# Nanobody design against the Arp2/3 complex 34 kDa subunit

The target was the Arp2/3 complex 34 kDa subunit of *Eutreptiella gymnastica*.

Target sequence (possibly a single domain): MAVPENLIVNLTFNPPELSILGSIKQGTLDKLMEKLQAHLPQATSSSPGQKSVLEFTYSDSPPHWYAKLPSAYCNEELGQSQFMLIIIDALEHGSEVGGSDWKLKASDAHNHDDSKVTYKFFFVQKV

Starting nanobody, numbered sequentially: QVQLQESGGGLVQAGGSLRLSCAASGTLDDIFSMGWYRQAPGKERELVAGIFSSGSANYADSVKGRFTISRDNAKNTVYLQMNSLKPEDTAVYYCAVQLLNRGRKYSLTDYWGQGTQVTVSS

Co-folded model of the target and the binder:
């Protein structure tokens, strides 16, 4: 019997930041890139003349994917909720794009200060 | 290197229709999206419609219900069907393609066409 893996997402507002710790597959990351990039115009406000472009960067210590949306703010509750839904849906349906289905098991929130909150989502691999 | 060739622009009466085409050629690995932007005199370039590699499309509010984007993957060609045209749709229409770069960094590279004029007379 295969041992389920864990995956943790940290989603911070504001500015929006995303980190993914766990064995996310290329297809799932591709889907996140598409859906999050499509959401940015409706959900964020930017400095005049600035372009919000989503980029994921992989790092080794610890292994994770990271994205920050420069010069963008997501101040509306509905827009933040849509970020969360996109992430959860992509992870829970990763098998549609050649990855794993991850099941959301827990969530938590950490207030850094009045303007910055990190939400944690804890997923377990569905085997 | 990516080359984009727009066609199908021109003069049309209000209420009429036009179909724009954009053929992409060159190094086209990993197309992320294709789309149409427009720029009227004295205004900023704005997104009209985009279509992702998945087939999902998005539209500017001002064109929803009137314009339809589609693509032919075999020809690497994107189309914009513009119905119920209004004088305020008058602009130069630009094709755009985004390529996805994968590796330790996921990033997008944009390519633009030369533009095609659409003029809607009242």
């Amino acid at each position: 019997m295969a041992v389920p893996e864990n995956l943790i997402v940290n989603l911070t507002f504001n500015p929006p930041e995303l980190s993914i710790l766990g064995s996310i597959k290329q297809g799932t990351l591709d889907k996140l890139m598409e859906k999050l990039q499509a959401h940015l115009p409706q959900a964020t406000s930017s400095s005049p003349g600035q372009k919000s472009v989503l980029e994921f960067t992989y790092s080794d210590s610890p292994p994770h994917w990271y994205a920050k949306l420069p010069s963008a703010y997501c101040n509306e509750e509905l827009g933040q909720s849509q970020f969360m839904l996109i992430i959860i849906d992509a992870l829970e349906h990763g098998s549609e794009v050649g990855g794993s289905d991850w099941k959301l098991k827990a969530s938590d929130a950490h207030n850094h200060d009045d303007s910055k909150v990190t939400y944690k989502f804890f997923f377990v691999q569905k085997v | 290197q990516v080359q984009l060739q727009e066609s199908g622009g021109g003069l049309v009466q209000a209420g009429g229709s036009l179909r724009l085409s954009c053929a992409a050629s060159g190094t086209l690995d990993d197309i992320f999206s294709m789309g149409w932007y427009r720029q009227a005199p004295g205004k900023e370039r704005e997104l009209v419609a985009g279509i992702f590699s998945s087939g999902s499309a998005n539209y500017a509010d001002s064109v929803k219900g009137r314009f339809t984007i589609s693509r032919d993957n075999a020809k690497n060609t994107v189309y914009l069907q513009m119905n119920s045209l209004k004088p305020e749709d008058t602009a130069v229409y630009y094709c755009a393609v985004q390529l996805l770069n994968r590796g330790r960094k996921y990033s997008l590279t944009d390519y633009w066409g030369q533009g095609t004029q659409v003029t809607v007379s009242s």

All structures and changes in binding were predicted by computer, not measured in the lab.

## CDR2 and the target helix

If S53K, S54Y and S56D were made together, the binder was predicted to bind about equally well. Binder S54 had hydrogen-bonded to target E34, whereas Y54 bonded to it through the backbone and lay against target D30, K31, E34 and V97. Binder K53 gained a backbone bond to E34, and binder D56 formed a salt bridge with target K35. Repulsion between D56 and E34, and a lost contact between binder L108 and target Q37, may have offset these gains. The starting design remained the parent sequence.

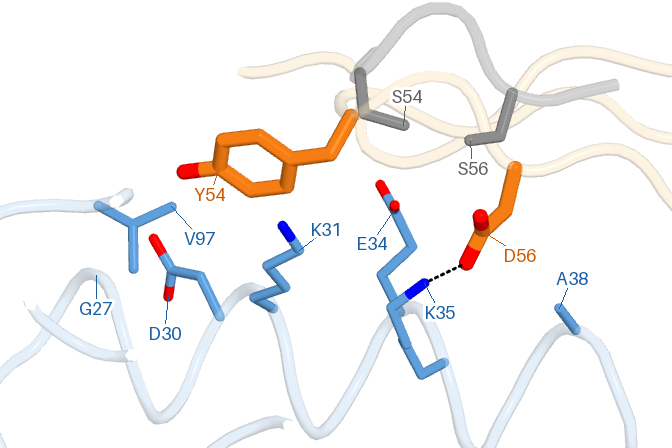
S54Y and S56D, with old side chains in gray and new ones in orange, near target residues in blue, including K31, E34 and K35. Here and below, any dashes link polar atoms that lie close in one sampled model; the description keeps to bonds found in a majority of the models.

## F32, Y106 and the surface around target M33

Mutant F32L/S54E/Y106H behaved in the prediction as a severely compromised binder, with no reliable placement on the target. Binder Y106 had rested against target L29, D30, F56 and W65 and hydrogen-bonded to D30. The smaller histidine may have filled that site poorly, although shrinking binder F32 or putting an acid beside target E34 could also have been responsible.

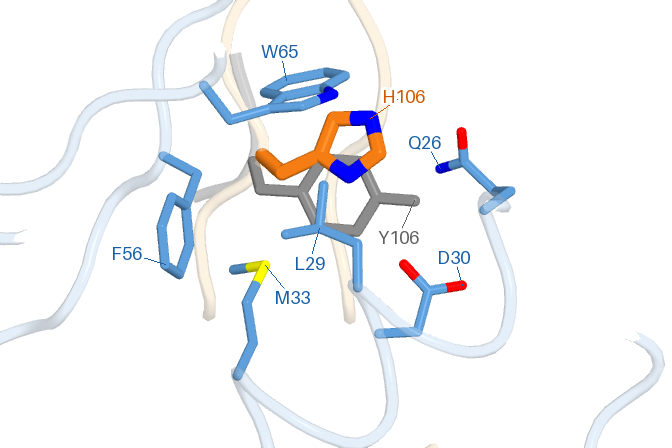
Y106H among target L29, D30, M33, F56 and W65.

Adding F32L, S56Q and G103K was expected to make binding far weaker. Binder F32 had covered target M33, E34 and Q37, while binder S56 and G103 had only grazed the target. Loss of the ring was a plausible cause, but there was no trustworthy complex to check.

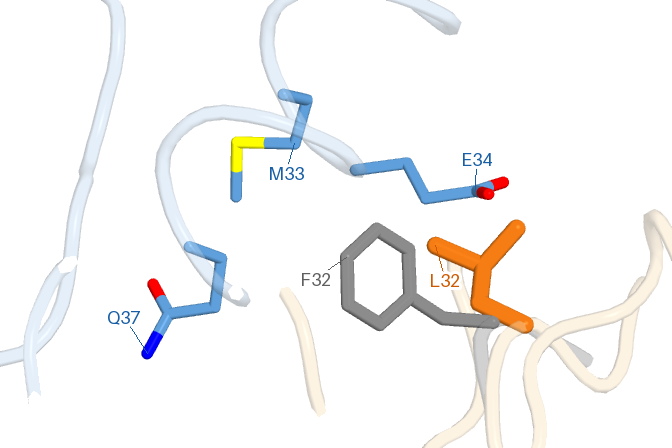
F32L, overlaid on the parent's pose, beside target M33, E34 and Q37.

In terms of predicted binding, F32S, L100R and K105Y made the binder far inferior to the parent sequence. Binder F32 and L100 had both touched target M33, and binder K105 had paired with target E55. The swaps presumably cost both hydrophobic cover and a salt bridge.

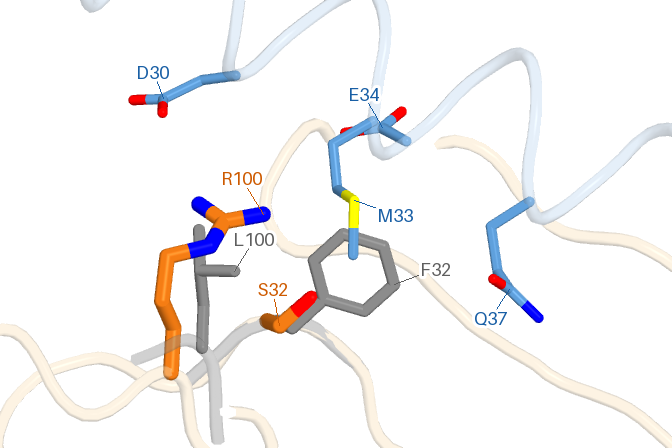
F32S and L100R, overlaid on the parent's pose, near target D30, M33, E34 and Q37.

With F32L, F52Y and G103T, the binder was predicted to bind much worse. Binder F52 had lain against target E34 and A38, where an added hydroxyl might not have fitted. That effect could not be separated from the lost ring at binder position 32 or the lost flexibility at 103.

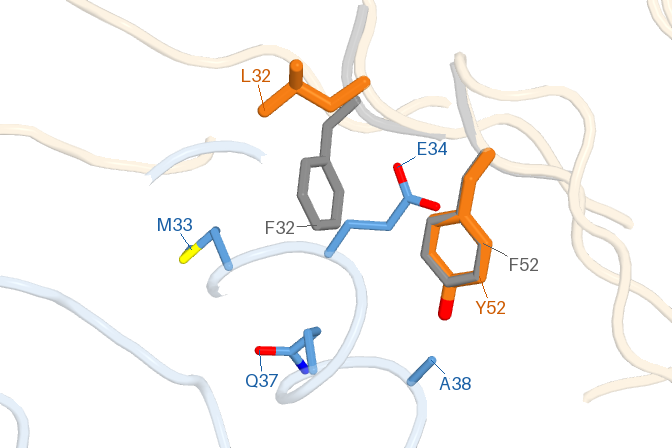
F32L and F52Y, overlaid on the parent's pose, facing target M33, E34, Q37 and A38.

Mutant F32L/Y106G was modelled as a badly impaired binder. Glycine could in principle have kept the main-chain hydrogen bond from binder Y106 to target F56, but it offered no side chain to target L29, D30 or W65. The binder also gave up its F32 ring.

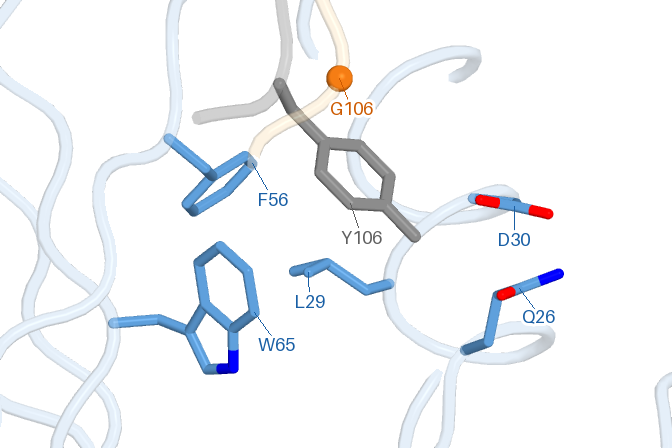
Y106G, overlaid on the parent's pose, with target L29, D30, F56 and W65.

Introducing F32N and F52R was expected to weaken binding greatly. The binder's two phenylalanines had covered the target helix from M33 to A38. Polar replacements probably could not reproduce that fit, even with target E34 available as a partner for arginine.

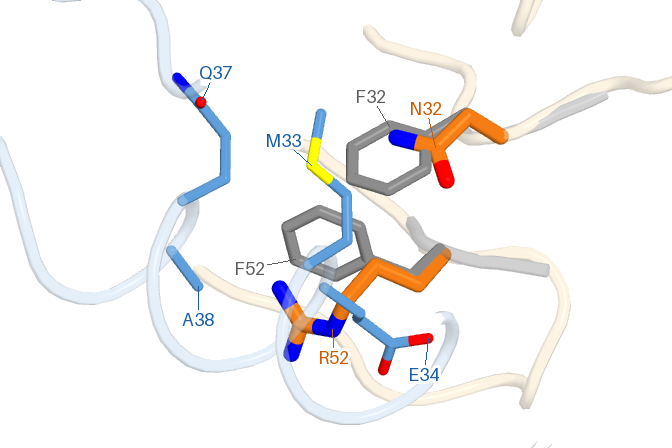
F32N and F52R, overlaid on the parent's pose, along target M33, E34, Q37 and A38.

For binding the target, S54D, Y106F and L108R were computed to leave the mutant far behind the parent sequence. Aspartate brought a like charge toward target E34, phenylalanine lacked the hydroxyl for bonding to target D30, and arginine replaced a leucine that had touched target M33 and Q37. Any of these could have contributed.

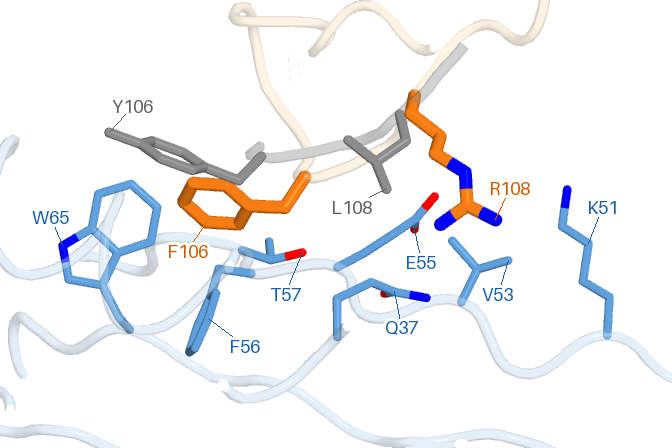
Y106F and L108R, overlaid on the parent's pose, near target Q37, V53, E55, F56 and W65.

## CDR2 along target K31 to A38

If S54Y, S56D and A57I were made, the binder was predicted to bind better, and this mutant became the parent sequence. In place of the small serines, binder Y54 spread over target D30, K31, E34 and V97, while binder D56 met target A38 and formed a salt bridge with K35, despite the nearby E34. Binder S53 gained a backbone hydrogen bond to target E34, binder N58 bonded to the backbone of target A38, and binder Y106 reached target M33. Binder L108 lost target Q37.

Binder I57 made no lasting contact. Since the first mutant had also carried S54Y and S56D, the difference lay in adding A57I, keeping S53, or both, perhaps through the shape of the loop.

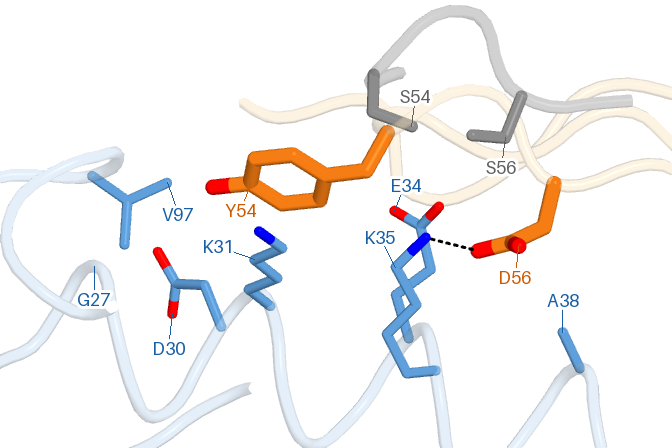
S54Y and S56D beside target D30, K31, E34, K35, A38 and V97.

Mutant Y54W/G103L came out of the prediction as a far poorer binder than the new parent, with no dependable bound structure. Tryptophan may have been too bulky for the tyrosine's place against target K31 and E34. Alternatively, leucine may have strained CDR3 where glycine had just brushed target W65.

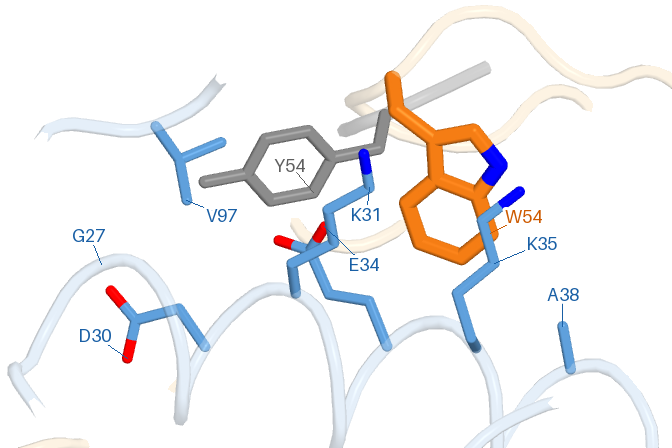
Y54W near target D30, K31, E34 and V97.

## Positions outside the contact surface

Adding M34R and D110N to the binder was predicted to make binding tighter, and both swaps were carried into the parent sequence. Neither position held a steady target contact before or after. The starting design's salt bridge from binder D110 to target K51 had already lapsed. The contacts did not explain the gain.

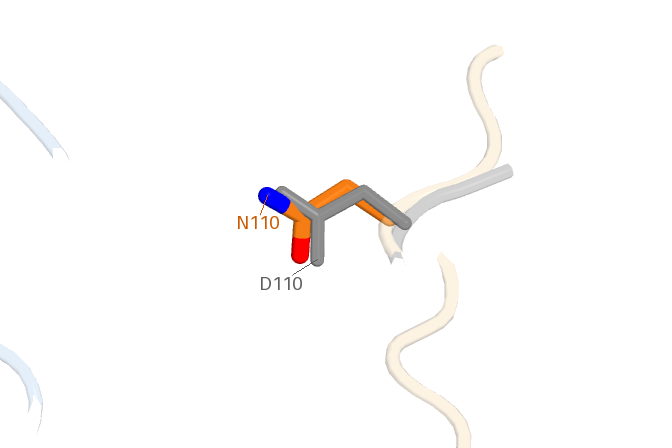
D110N, with no target residue close enough to draw.

## CDR3, the target strand and the neighbouring helix

In terms of modelled binding, G103S and Y106W made the binder far inferior to the updated parent. Binder Y106 had sat among target L29, D30, M33 and W65. Tryptophan was larger and lacked the hydroxyl that served D30, while serine may have restricted the loop.

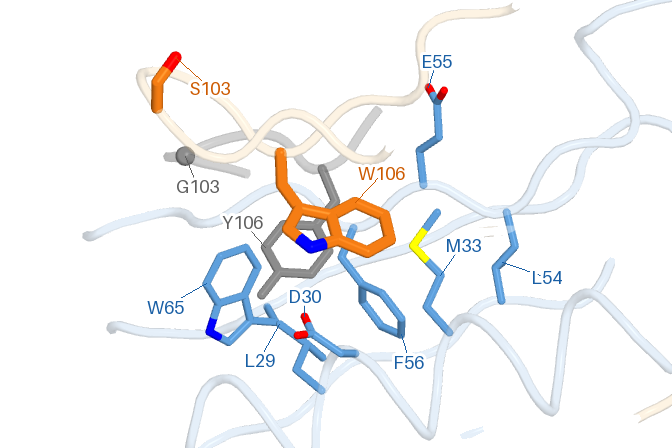
Y106W and G103S, overlaid on the parent's pose, with target L29, D30, M33, F56 and W65.

With N58Q and R102F, the binder was expected to bind far worse. Binder R102 had touched target Q26 and formed a salt bridge with target D30, which phenylalanine could not do. The longer glutamine may also have missed the hydrogen bond from binder N58 to the backbone of target A38.

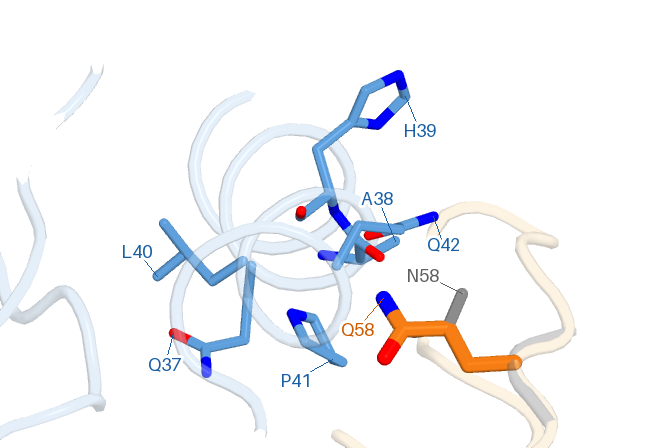
N58Q, overlaid on the parent's pose, near target Q37, A38, P41 and Q42.

Mutant F32P/F52K/Y54D was computed to be a severely compromised binder. It lost the aromatic side chains that had covered target K31, M33, E34, Q37 and A38. Proline may also have distorted CDR1, and aspartate may have repelled target E34.

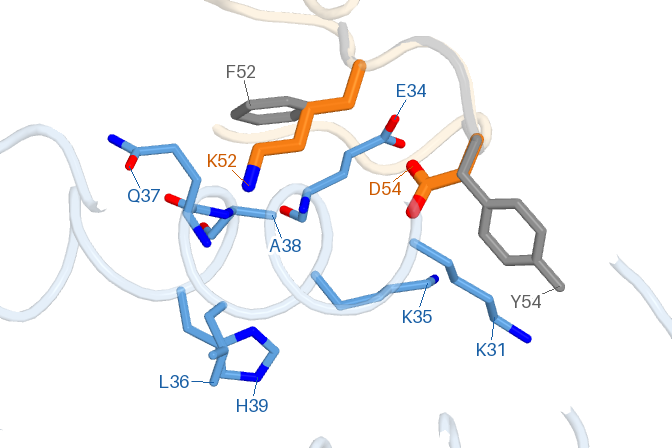
Y54D and F52K, overlaid on the parent's pose, facing target K31, E34, K35, Q37 and A38.

Introducing G103F and R104F was predicted to weaken binding sharply. Binder R104 had leaned on target Y58, bonded to it backbone to backbone, and paired with target D60. Phenylalanine removed that charge, and a bulky neighbour at binder position 103 may have disturbed the backbone pairing.

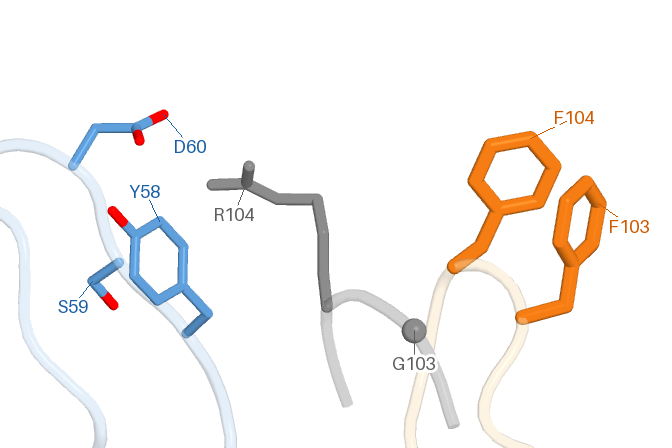
R104F and G103F, overlaid on the parent's pose, beside target Y58, S59 and D60.

For predicted binding, Y54D, G55H and R104N left the mutant far below the parent sequence. Asparagine could not keep the salt bridge to target D60, and aspartate traded a ring for a like charge beside target E34. Histidine added bulk where binder G55 had only skimmed E34. No single swap could be blamed.

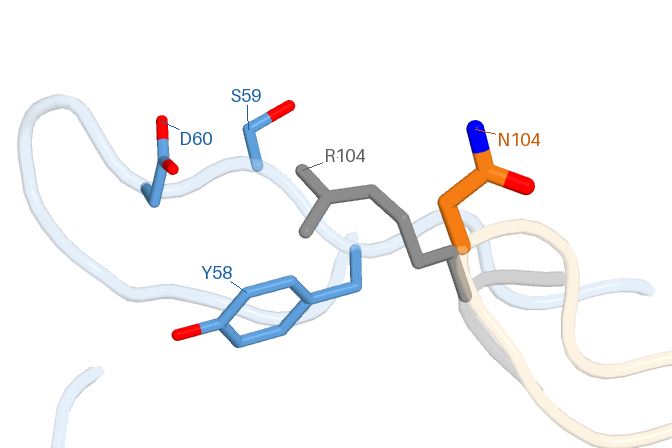
R104N near target Y58, S59 and D60.

If D56G and Y106W were made, the binder was expected to bind much worse. Glycine removed the like charge near target E34, but also the contacts with target K35 and A38. Both mutants carrying Y106W lacked a credible bound arrangement, suggesting a poor fit for tryptophan, though it was never tried alone.

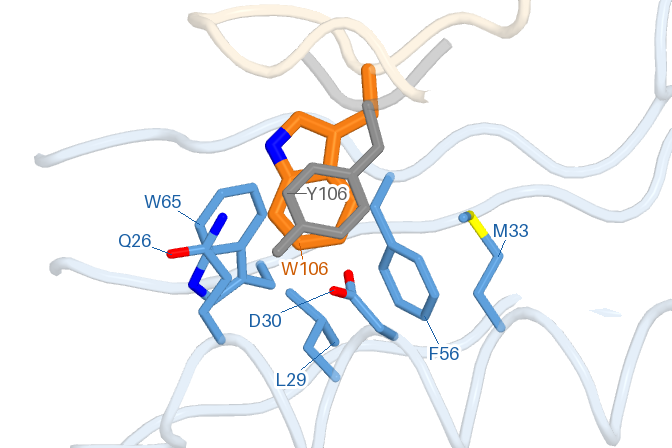
Y106W among target L29, D30, M33, F56 and W65.

## The whole interface

The best design carried M34R, S54Y, S56D, A57I and D110N. It was predicted to bind far better than the start, with moderate confidence in the modelled interface.

Final sequence: QVQLQESGGGLVQAGGSLRLSCAASGTLDDIFSRGWYRQAPGKERELVAGIFSYGDINYADSVKGRFTISRDNAKNTVYLQMNSLKPEDTAVYYCAVQLLNRGRKYSLTNYWGQGTQVTVSS

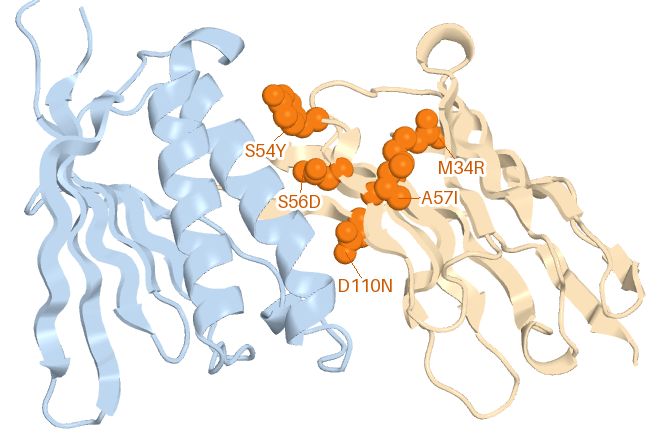
The final complex, with the target in pale blue, the binder in pale orange and the changed side chains as orange spheres.

The predictions favored aromatic side chains along the target helix: binder F32 and F52 across target M33 to A38, and binder Y54 against target K31 and E34. Beside them, binder S53 and N58 supplied hydrogen bonds, and binder D56 paired with target K35. In CDR3, they favored a tyrosine at 106, hydrophobic L100 and L108 against target M33, and backbone pairing with target F56 and Y58. Positive charges at binder positions 102, 104 and 105 matched target D30, D60 and E55, respectively.

The predictions disfavored every mutant that replaced binder F32, F52, G103 or Y106, put an acid at position 54, or removed one of those CDR3 charges. Because swaps always came in groups, these were cautions about combinations rather than proof against any one swap.